Antibody Fv design against a Vibrionaceae DNA repair protein

The target is a DNA repair protein from Vibrionaceae, possibly a single domain of it. Its site is made of helices and loops from both ends of the sequence and mixes nonpolar, polar and charged side chains.

Target sequence: MSEDKTLYSGFEPQMTLDDLMNSQCTLPLSDPDYLSPTPEQIKWLRVYLGLSQAKLGYFLGKTVSPKGCSIVRKWETASDKKEHREIDANAWRRMLYAANLASPEDDIKQVR

Starting antibody Fv: VH: QITLKESGPTLVKPTQTLTLTCTVSGFSVTNYGVHWIRQPPGKALEWLGVIEWNDNKDYNAAFMSRLTITKDNSKNQVVLTMNNMDPVDTATYYCARSYIRRNFLAYWGQGTLVTVSS VL: DIQMTQSPSSLSASVGDRVTITCKASQDISNKLAWYQQKPGKAPKLLIYDASTRATGVPDRFSGSGYGTDFTFTISSLQPEDIATYFCQQYESSPVTFGQGTKLEIK

Predicted structure:
């Protein structure tokens, strides 16, 4: 009970929803200005969705072990670290859909 | 906290050029798009144009022949210039901020009334 | 240019009433529609974007729905502070265009 009330007490995000809505990582994949999200943007959006790394793994259909979801952890690892892995664009896009920061209908219209 | 504020003359004579300045705080004009919108008294809002974070501009075709939007990154300002003013151009002029490719307007200035008359 | 037509142009309702305003686009705008509240002498305030998403800090009594050309804005239980003019806006294509507004009064 008490740990649920303190879910984000030790976390001070450097980013706001405003910053993410204005980010190139929310552009359609077909947009020439699209850029992949940073580890910090991925973590921020996961926390915003209210998901642990394991639950995000389940949502995205990734392998999840009792230790959690290793691929999600690697996406959120700083990009200069050996264990860092770039998130696949479609996994990122699905997170954006869940947060209402992107729309499948818009993505279809962009390429028509 | 994000603010936008319009400044410039409140009275302009017909045929003169209007210059309005939007001074912003809490964000950089190098990161966000800033729009100009006007509202004639008792009438609907009219979109004039936008200058994007990357300096791309898009103008309403109805005003394009006499409208220029520029920005000064060092002063964090966006400038509207509108030539050949006419009494029908009397309106409250607003600047507002959008996001990249998301052209709804979450943050507005308070507006400035510009009256065009002899 | 995409024309936005609102109805009704004015509306009178009692505190606690459900209020519904509609906006019709002259062509398909998908979900690229926003709703604004404007009080006399003030700038518009964003309430809803992407047809149904409430902006930060907007009370739950405000909602929006629709896709394509027909859109609805609803106040589920009218409050005295909701006296204002309400506008829709499309942002599917340039130029961005606004509805003519609906003036809401409390009787």

The structures here are computed, and every statement about binding is a prediction drawn from them, not a measurement. Residues are numbered sequentially along each chain, not by an antibody scheme. Antibody residues are marked heavy-chain or light-chain, and unmarked residues belong to the target. Each mutant is made from and compared with the parent sequence, meaning the best design up to that point.

Mutant 1. Replacing heavy-chain asparagine 54 with aspartate improves predicted binding. Neither side chain holds a lasting contact with the target from this CDR-H2 position, so direct contacts do not explain the gain. Elsewhere, heavy-chain Tyr32 and Arg97 gain hydrogen bonds to Asn22, and heavy-chain Ile100 gains a backbone hydrogen bond with Met21. Heavy-chain Asn31 and Tyr99 let go of Asn22, and heavy-chain Arg97 loses its salt bridge to Asp18. The replacement is carried forward.

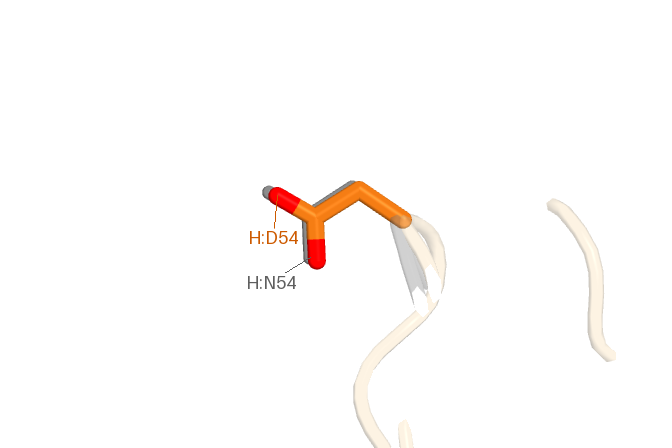
Heavy-chain asparagine 54 to aspartate, with the old binder laid onto the new pose and no target residue near enough to draw; close-ups show old side chains gray, new ones orange and target residues blue. Each close-up shows one of several predicted models, with close polar atoms joined by dashes; some don't hold up in repeat predictions, and the text doesn't count them.

Mutant 2. Heavy-chain tyrosine 32 to phenylalanine, together with light-chain tyrosine 49 to methionine, gives higher predicted affinity. The CDR-H1 ring still rests against Asn22 but, lacking a hydroxyl, no longer bonds to its backbone. The framework methionine lies against Met21, as the tyrosine does. Heavy-chain Tyr107 gains a hydrogen bond to Asp18, while light-chain Thr56 leaves Thr16. A flexible nonpolar side chain may fit Met21 better, though neither replacement is tested alone. Both enter the parent sequence.

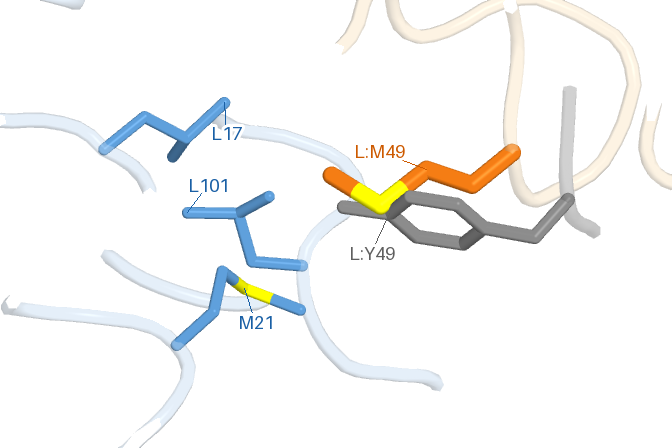
Light-chain tyrosine 49 to methionine, with target Leu17, Met21 and Leu101.

Mutant 3. Heavy-chain tyrosine 99 to serine is expected to hurt binding greatly. This CDR-H3 tyrosine hydrogen-bonds to Asp18 and lies against Asp18 and Met21. Serine retains a hydroxyl but probably lacks the reach and surface to do the same. The mutant cannot be placed reliably on the target, so its contacts are unknown.

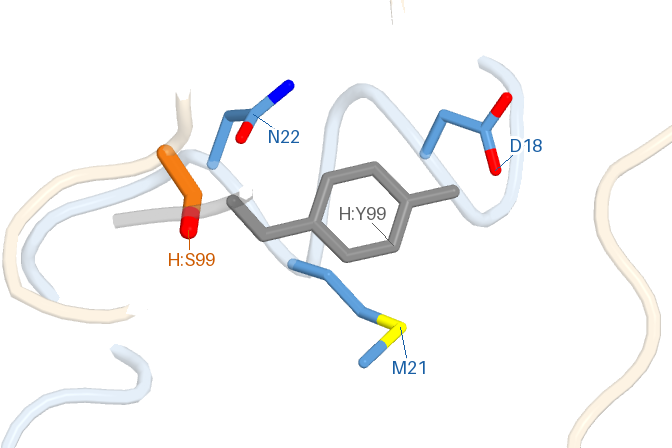
Heavy-chain tyrosine 99 to serine, with target Asp18, Met21 and Asn22.

Mutant 4. With heavy-chain isoleucine 100 changed to valine, predicted affinity is lower. The CDR-H3 isoleucine fits against Asn22, Ser23, Gln24 and Leu27. Valine keeps the backbone hydrogen bond with Met21 and still meets Asn22 and Leu27, but misses Ser23 and Gln24. Being one carbon smaller, it seems to underfill this surface.

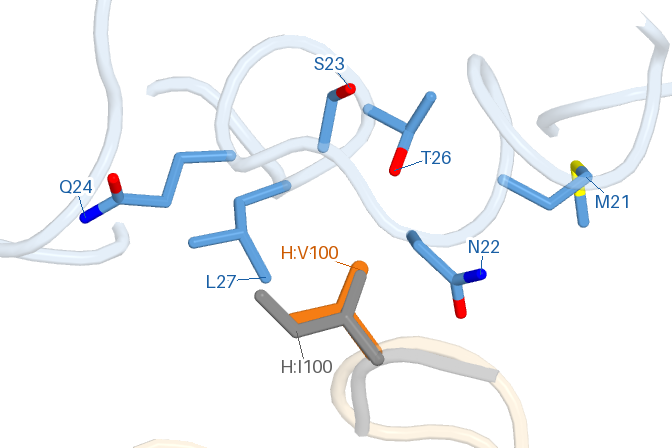
Heavy-chain isoleucine 100 to valine, with target Met21 through Gln24, Thr26 and Leu27.

Mutant 5. Heavy-chain serine 98 to asparagine plus heavy-chain arginine 101 to lysine sharply reduces predicted binding. Both sit in CDR-H3. Serine and asparagine alike only graze Asn22. Lysine preserves the arginine's salt bridges to Asp31 and Asp33 and its contact with Leu27, while leaning on Asp31 instead of Asp33. These small shifts do not explain so large a loss, and neither replacement can be singled out.

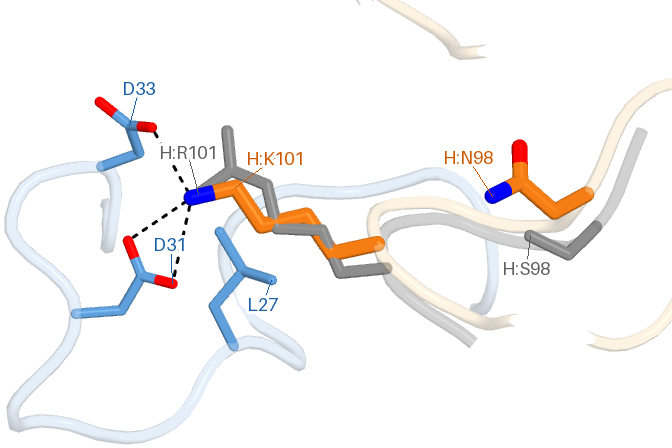
Heavy-chain arginine 101 to lysine and serine 98 to asparagine, with target Leu27, Asp31 and Asp33.

Mutant 6. Heavy-chain tyrosine 99 to histidine and heavy-chain arginine 101 to asparagine together give much lower predicted affinity. No dependable model of the complex emerges. Histidine offers Asp18 and Met21 a smaller, more polar ring, and neutral asparagine cannot form salt bridges with Asp31 and Asp33, so either or both could be responsible.

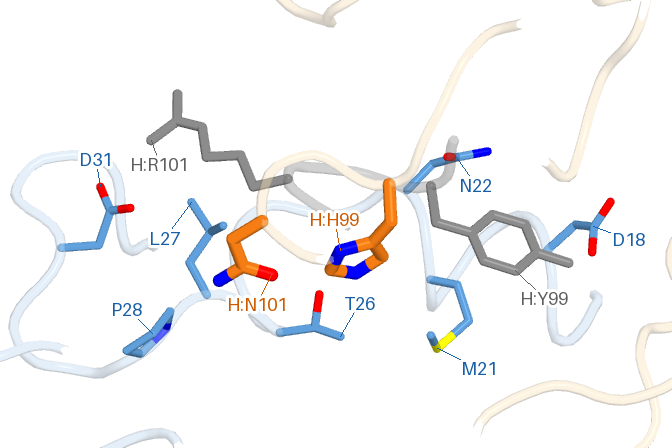
Heavy-chain tyrosine 99 to histidine and arginine 101 to asparagine, laid onto the earlier pose, with target residues including Asp18, Met21, Leu27 and Asp31.

Mutant 7. Changing heavy-chain arginine 97 to asparagine and heavy-chain arginine 102 to tyrosine is expected to hurt badly. In the parent sequence, these CDR-H3 arginines hydrogen-bond to Asn22 and the backbone of Leu101, respectively. Losing long, positively charged donors at a fairly acidic site may be costly, but the mutant's placement is too uncertain to show what changes.

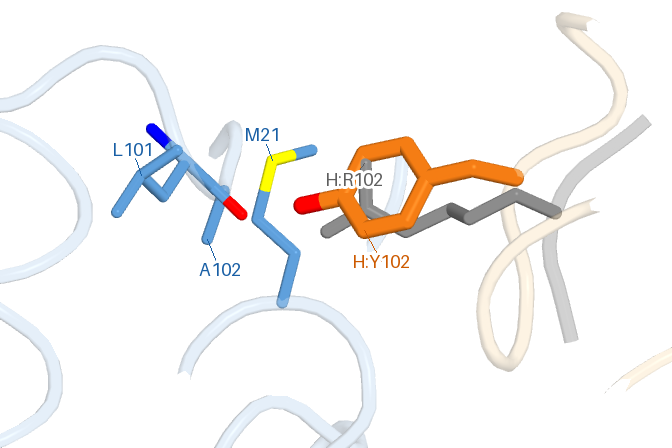
Heavy-chain arginine 102 to tyrosine, with target Met21, Leu101 and Ala102.

Mutant 8. Heavy-chain arginine 102 to glycine, paired with light-chain glutamate 92 to tyrosine, leaves predicted binding greatly reduced. Glycine loses the bond to the Leu101 backbone and makes no stable contact in its place. In CDR-L3, tyrosine trades a salt bridge with Lys109 for a hydrogen bond. Heavy-chain Arg101 also parts from Asp33, although light-chain Ser30 gains a hydrogen bond to Glu105. Weaker charge pairing may contribute, but the effects of the replacements cannot be separated.

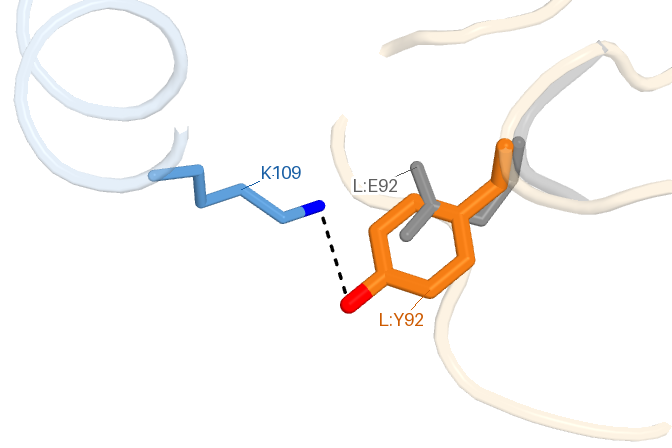
Light-chain glutamate 92 to tyrosine, with target Lys109.

Mutant 9. Light-chain threonine 53 to methionine leaves predicted binding essentially unchanged. The CDR-L2 threonine only brushes Tyr48, Asn100 and Leu101, whereas methionine settles against Leu17 and Leu101. The added nonpolar contact brings no evident benefit, and the parent sequence keeps threonine.

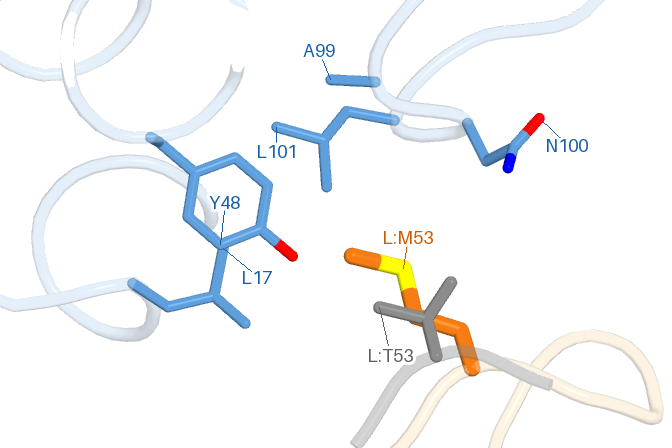
Light-chain threonine 53 to methionine, with target Leu17, Tyr48, Ala99, Asn100 and Leu101.

Mutant 10. For heavy-chain arginine 102 to tryptophan, predicted affinity is far lower. The ring lies against Met21, but the hydrogen bond to the Leu101 backbone disappears, and neighboring heavy-chain Arg101 no longer presses against Asp33. This lone replacement suggests that aromatic bulk is a poor substitute for arginine's flexible, charged hydrogen-bond donor.

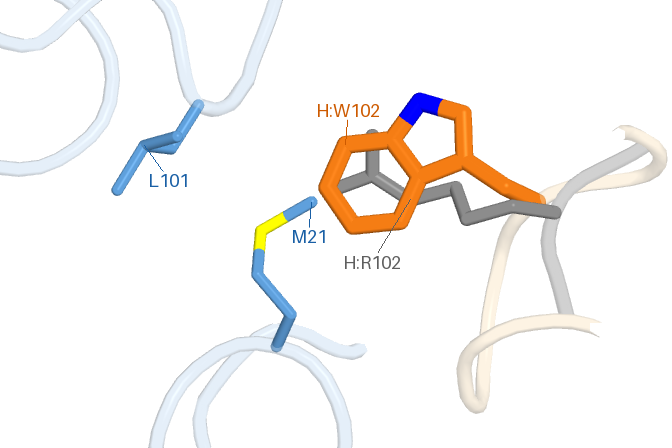
Heavy-chain arginine 102 to tryptophan, with target Met21 and Leu101.

Mutant 11. Heavy-chain isoleucine 100 to alanine strongly reduces predicted binding. The backbone bond with Met21 and the contact with Asn22 survive, but Ser23, Gln24 and Leu27 are out of reach. Light-chain Tyr67 also loses a hydrogen bond to Glu105. The decline from isoleucine through valine to alanine suggests that filling this space matters.

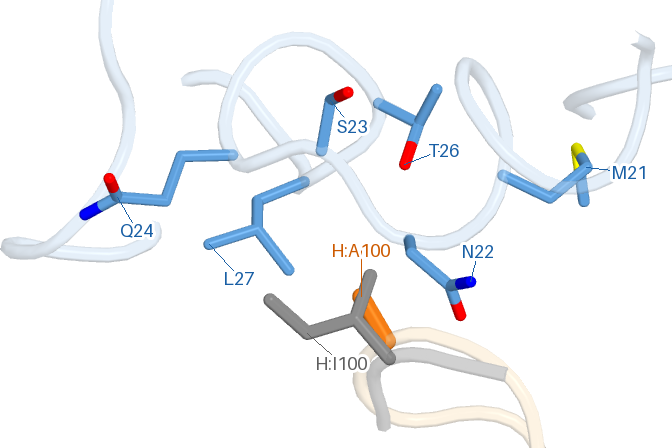
Heavy-chain isoleucine 100 to alanine, with target Met21 through Gln24, Thr26 and Leu27.

Mutant 12. Heavy-chain serine 98 to isoleucine is expected to hurt severely. The serine makes only glancing contact with Asn22, and the mutant has no trustworthy pose, so contacts offer no explanation. One possibility is that a larger side chain distorts CDR-H3, which would also fit the asparagine in mutant 5.

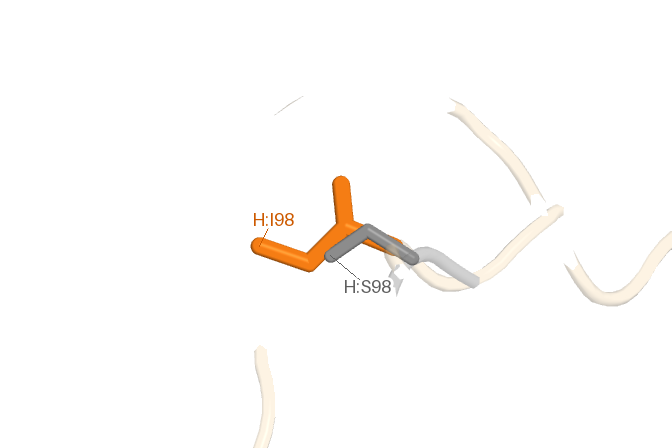
Heavy-chain serine 98 to isoleucine, laid onto the earlier pose, with no target residue near enough to draw.

Mutant 13. When heavy-chain arginine 101 becomes histidine, predicted affinity is lower. Histidine stays against Leu27 and adds contact with Pro28 and a hydrogen bond to Gln110, but gives up the salt bridges to Asp31 and Asp33. This acidic loop appears to prefer arginine to a shorter, mostly neutral ring.

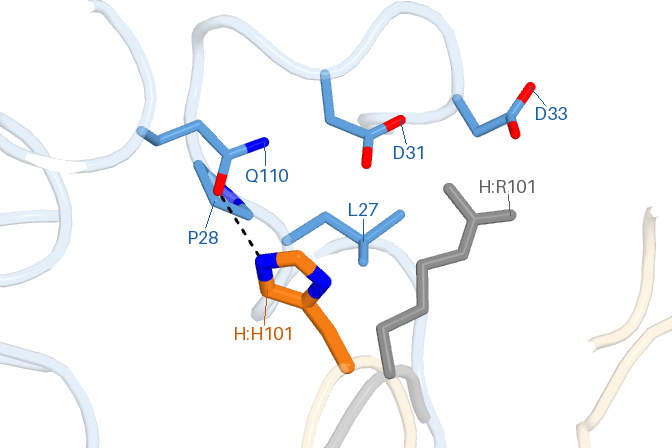
Heavy-chain arginine 101 to histidine, with target Leu27, Pro28, Asp31, Asp33 and Gln110.

Mutant 14. Heavy-chain phenylalanine 32 to threonine with light-chain lysine 32 to tyrosine greatly reduces predicted binding. The pair removes both the ring that rests on Asn22 and the CDR-L1 charge that pairs with Asp106. Either loss could matter, and the complex is modeled too uncertainly to reveal new contacts.

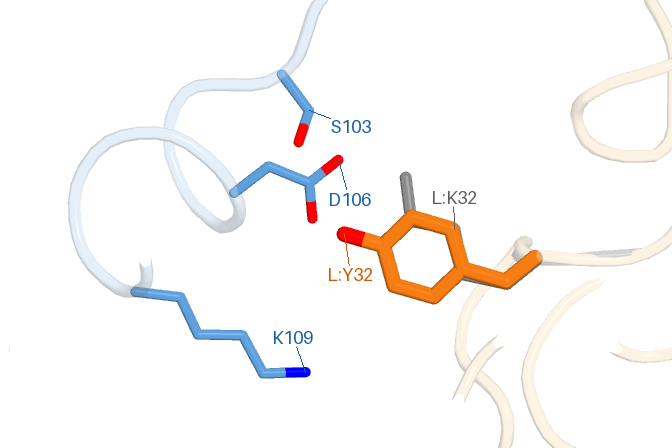
Light-chain lysine 32 to tyrosine, laid onto the earlier pose, with target Ser103, Asp106 and Lys109.

Mutant 15. Heavy-chain arginine 102 to threonine and light-chain glutamate 92 to arginine are together expected to hurt. Threonine has no persistent contact to replace the bond to Leu101, and the new arginine puts a positive charge beside Lys109 in place of a salt bridge. Heavy-chain Tyr107 also loses its hydrogen bond to Asp18. All of these look unfavorable, yet the contacts do not explain why the penalty is milder than in mutant 8.

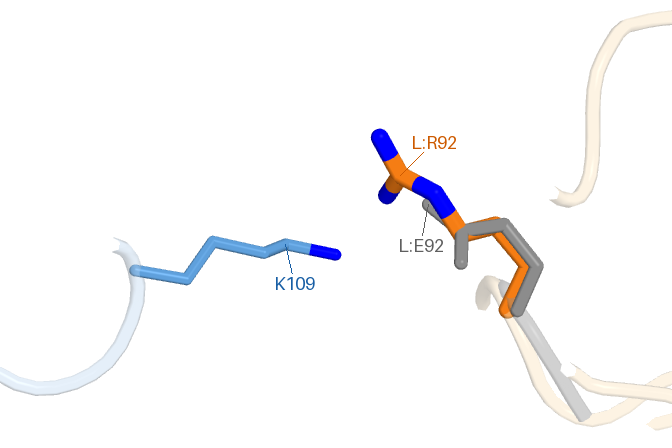
Light-chain glutamate 92 to arginine, with target Lys109.

Mutant 16. With light-chain aspartate 50 changed to asparagine, predicted binding is improved. The CDR-L2 aspartate scarcely meets Asn100, whereas asparagine hydrogen-bonds to that residue's backbone and also engages it through its own backbone. Light-chain Asn31 and Ser52 gain hydrogen bonds to Asn100 too, and heavy-chain Arg102 switches from Leu101 to Thr26. An amide can donate hydrogen bonds where a carboxylate cannot, which plausibly allows this network to form. The replacement joins the parent sequence.

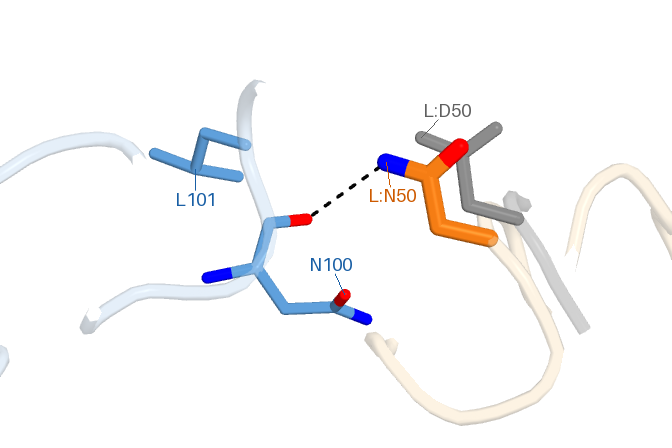
Light-chain aspartate 50 to asparagine, with target Asn100 and Leu101.

Mutant 17. Heavy-chain tyrosine 99 to threonine gives much lower predicted affinity. Threonine touches Met21 and Asn22 but loses the tyrosine's hydrogen bond and packing with Asp18. Heavy-chain Arg97 releases Asn22, and heavy-chain Ile100 loses its backbone bond with Met21 and its contact with Ser23. Heavy-chain Arg102 and Phe104 move against Met21, and the former bonds to the Thr26 backbone, apparently without compensating. As with serine and histidine, a smaller side chain seems unable to stand in for tyrosine.

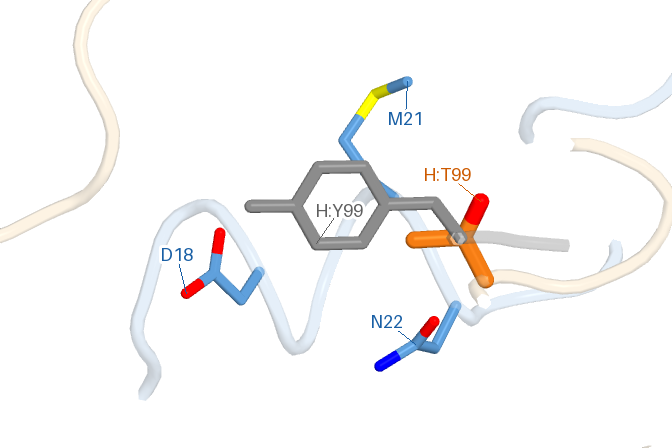
Heavy-chain tyrosine 99 to threonine, with target Asp18, Met21 and Asn22.

The best design overall is mutant 16, whose predicted affinity is much higher than that of the starting Fv and whose interface is modeled with confidence. It carries heavy-chain tyrosine 32 to phenylalanine and asparagine 54 to aspartate, with light-chain tyrosine 49 to methionine and aspartate 50 to asparagine.

Final sequence: VH: QITLKESGPTLVKPTQTLTLTCTVSGFSVTNFGVHWIRQPPGKALEWLGVIEWDDNKDYNAAFMSRLTITKDNSKNQVVLTMNNMDPVDTATYYCARSYIRRNFLAYWGQGTLVTVSS VL: DIQMTQSPSSLSASVGDRVTITCKASQDISNKLAWYQQKPGKAPKLLIMNASTRATGVPDRFSGSGYGTDFTFTISSLQPEDIATYFCQQYESSPVTFGQGTKLEIK

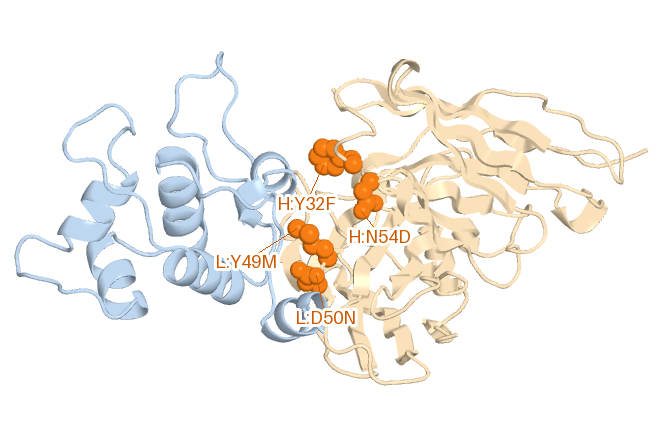
The whole final complex, with the target pale blue, the binder pale orange and side chains that differ from the start as orange spheres.

Against this target, the predictions favor an interface carried by CDR-H3. Heavy-chain Tyr99 supplies a long, hydrogen-bonding aromatic for Asp18 and Met21, and heavy-chain Ile100 supplies enough nonpolar bulk to cover Asn22 through Gln24 and Leu27. Heavy-chain Arg101 pairs with Asp31 and Asp33, while heavy-chain Arg102 provides a long polar side chain that reaches Thr26. Heavy-chain position 98 appears to need a small residue. Heavy-chain Arg97 and Phe32 meet Asn22, though the evidence for them comes only from paired replacements.

On the light chain, the predictions favor a neutral amide at position 50, within a hydrogen-bond network around Asn100. Paired replacements also support light-chain Met49 against Leu17 and Met21, light-chain Lys32 opposite Asp106 and light-chain Glu92 opposite Lys109. Heavy-chain Asp54 is favored without a clear structural reason. The models argue against shrinking heavy-chain Tyr99 or Ile100, enlarging heavy-chain Ser98, replacing the CDR-H3 arginines or breaking the complementary charge pairs, and added nonpolar contact alone does not assure higher predicted affinity.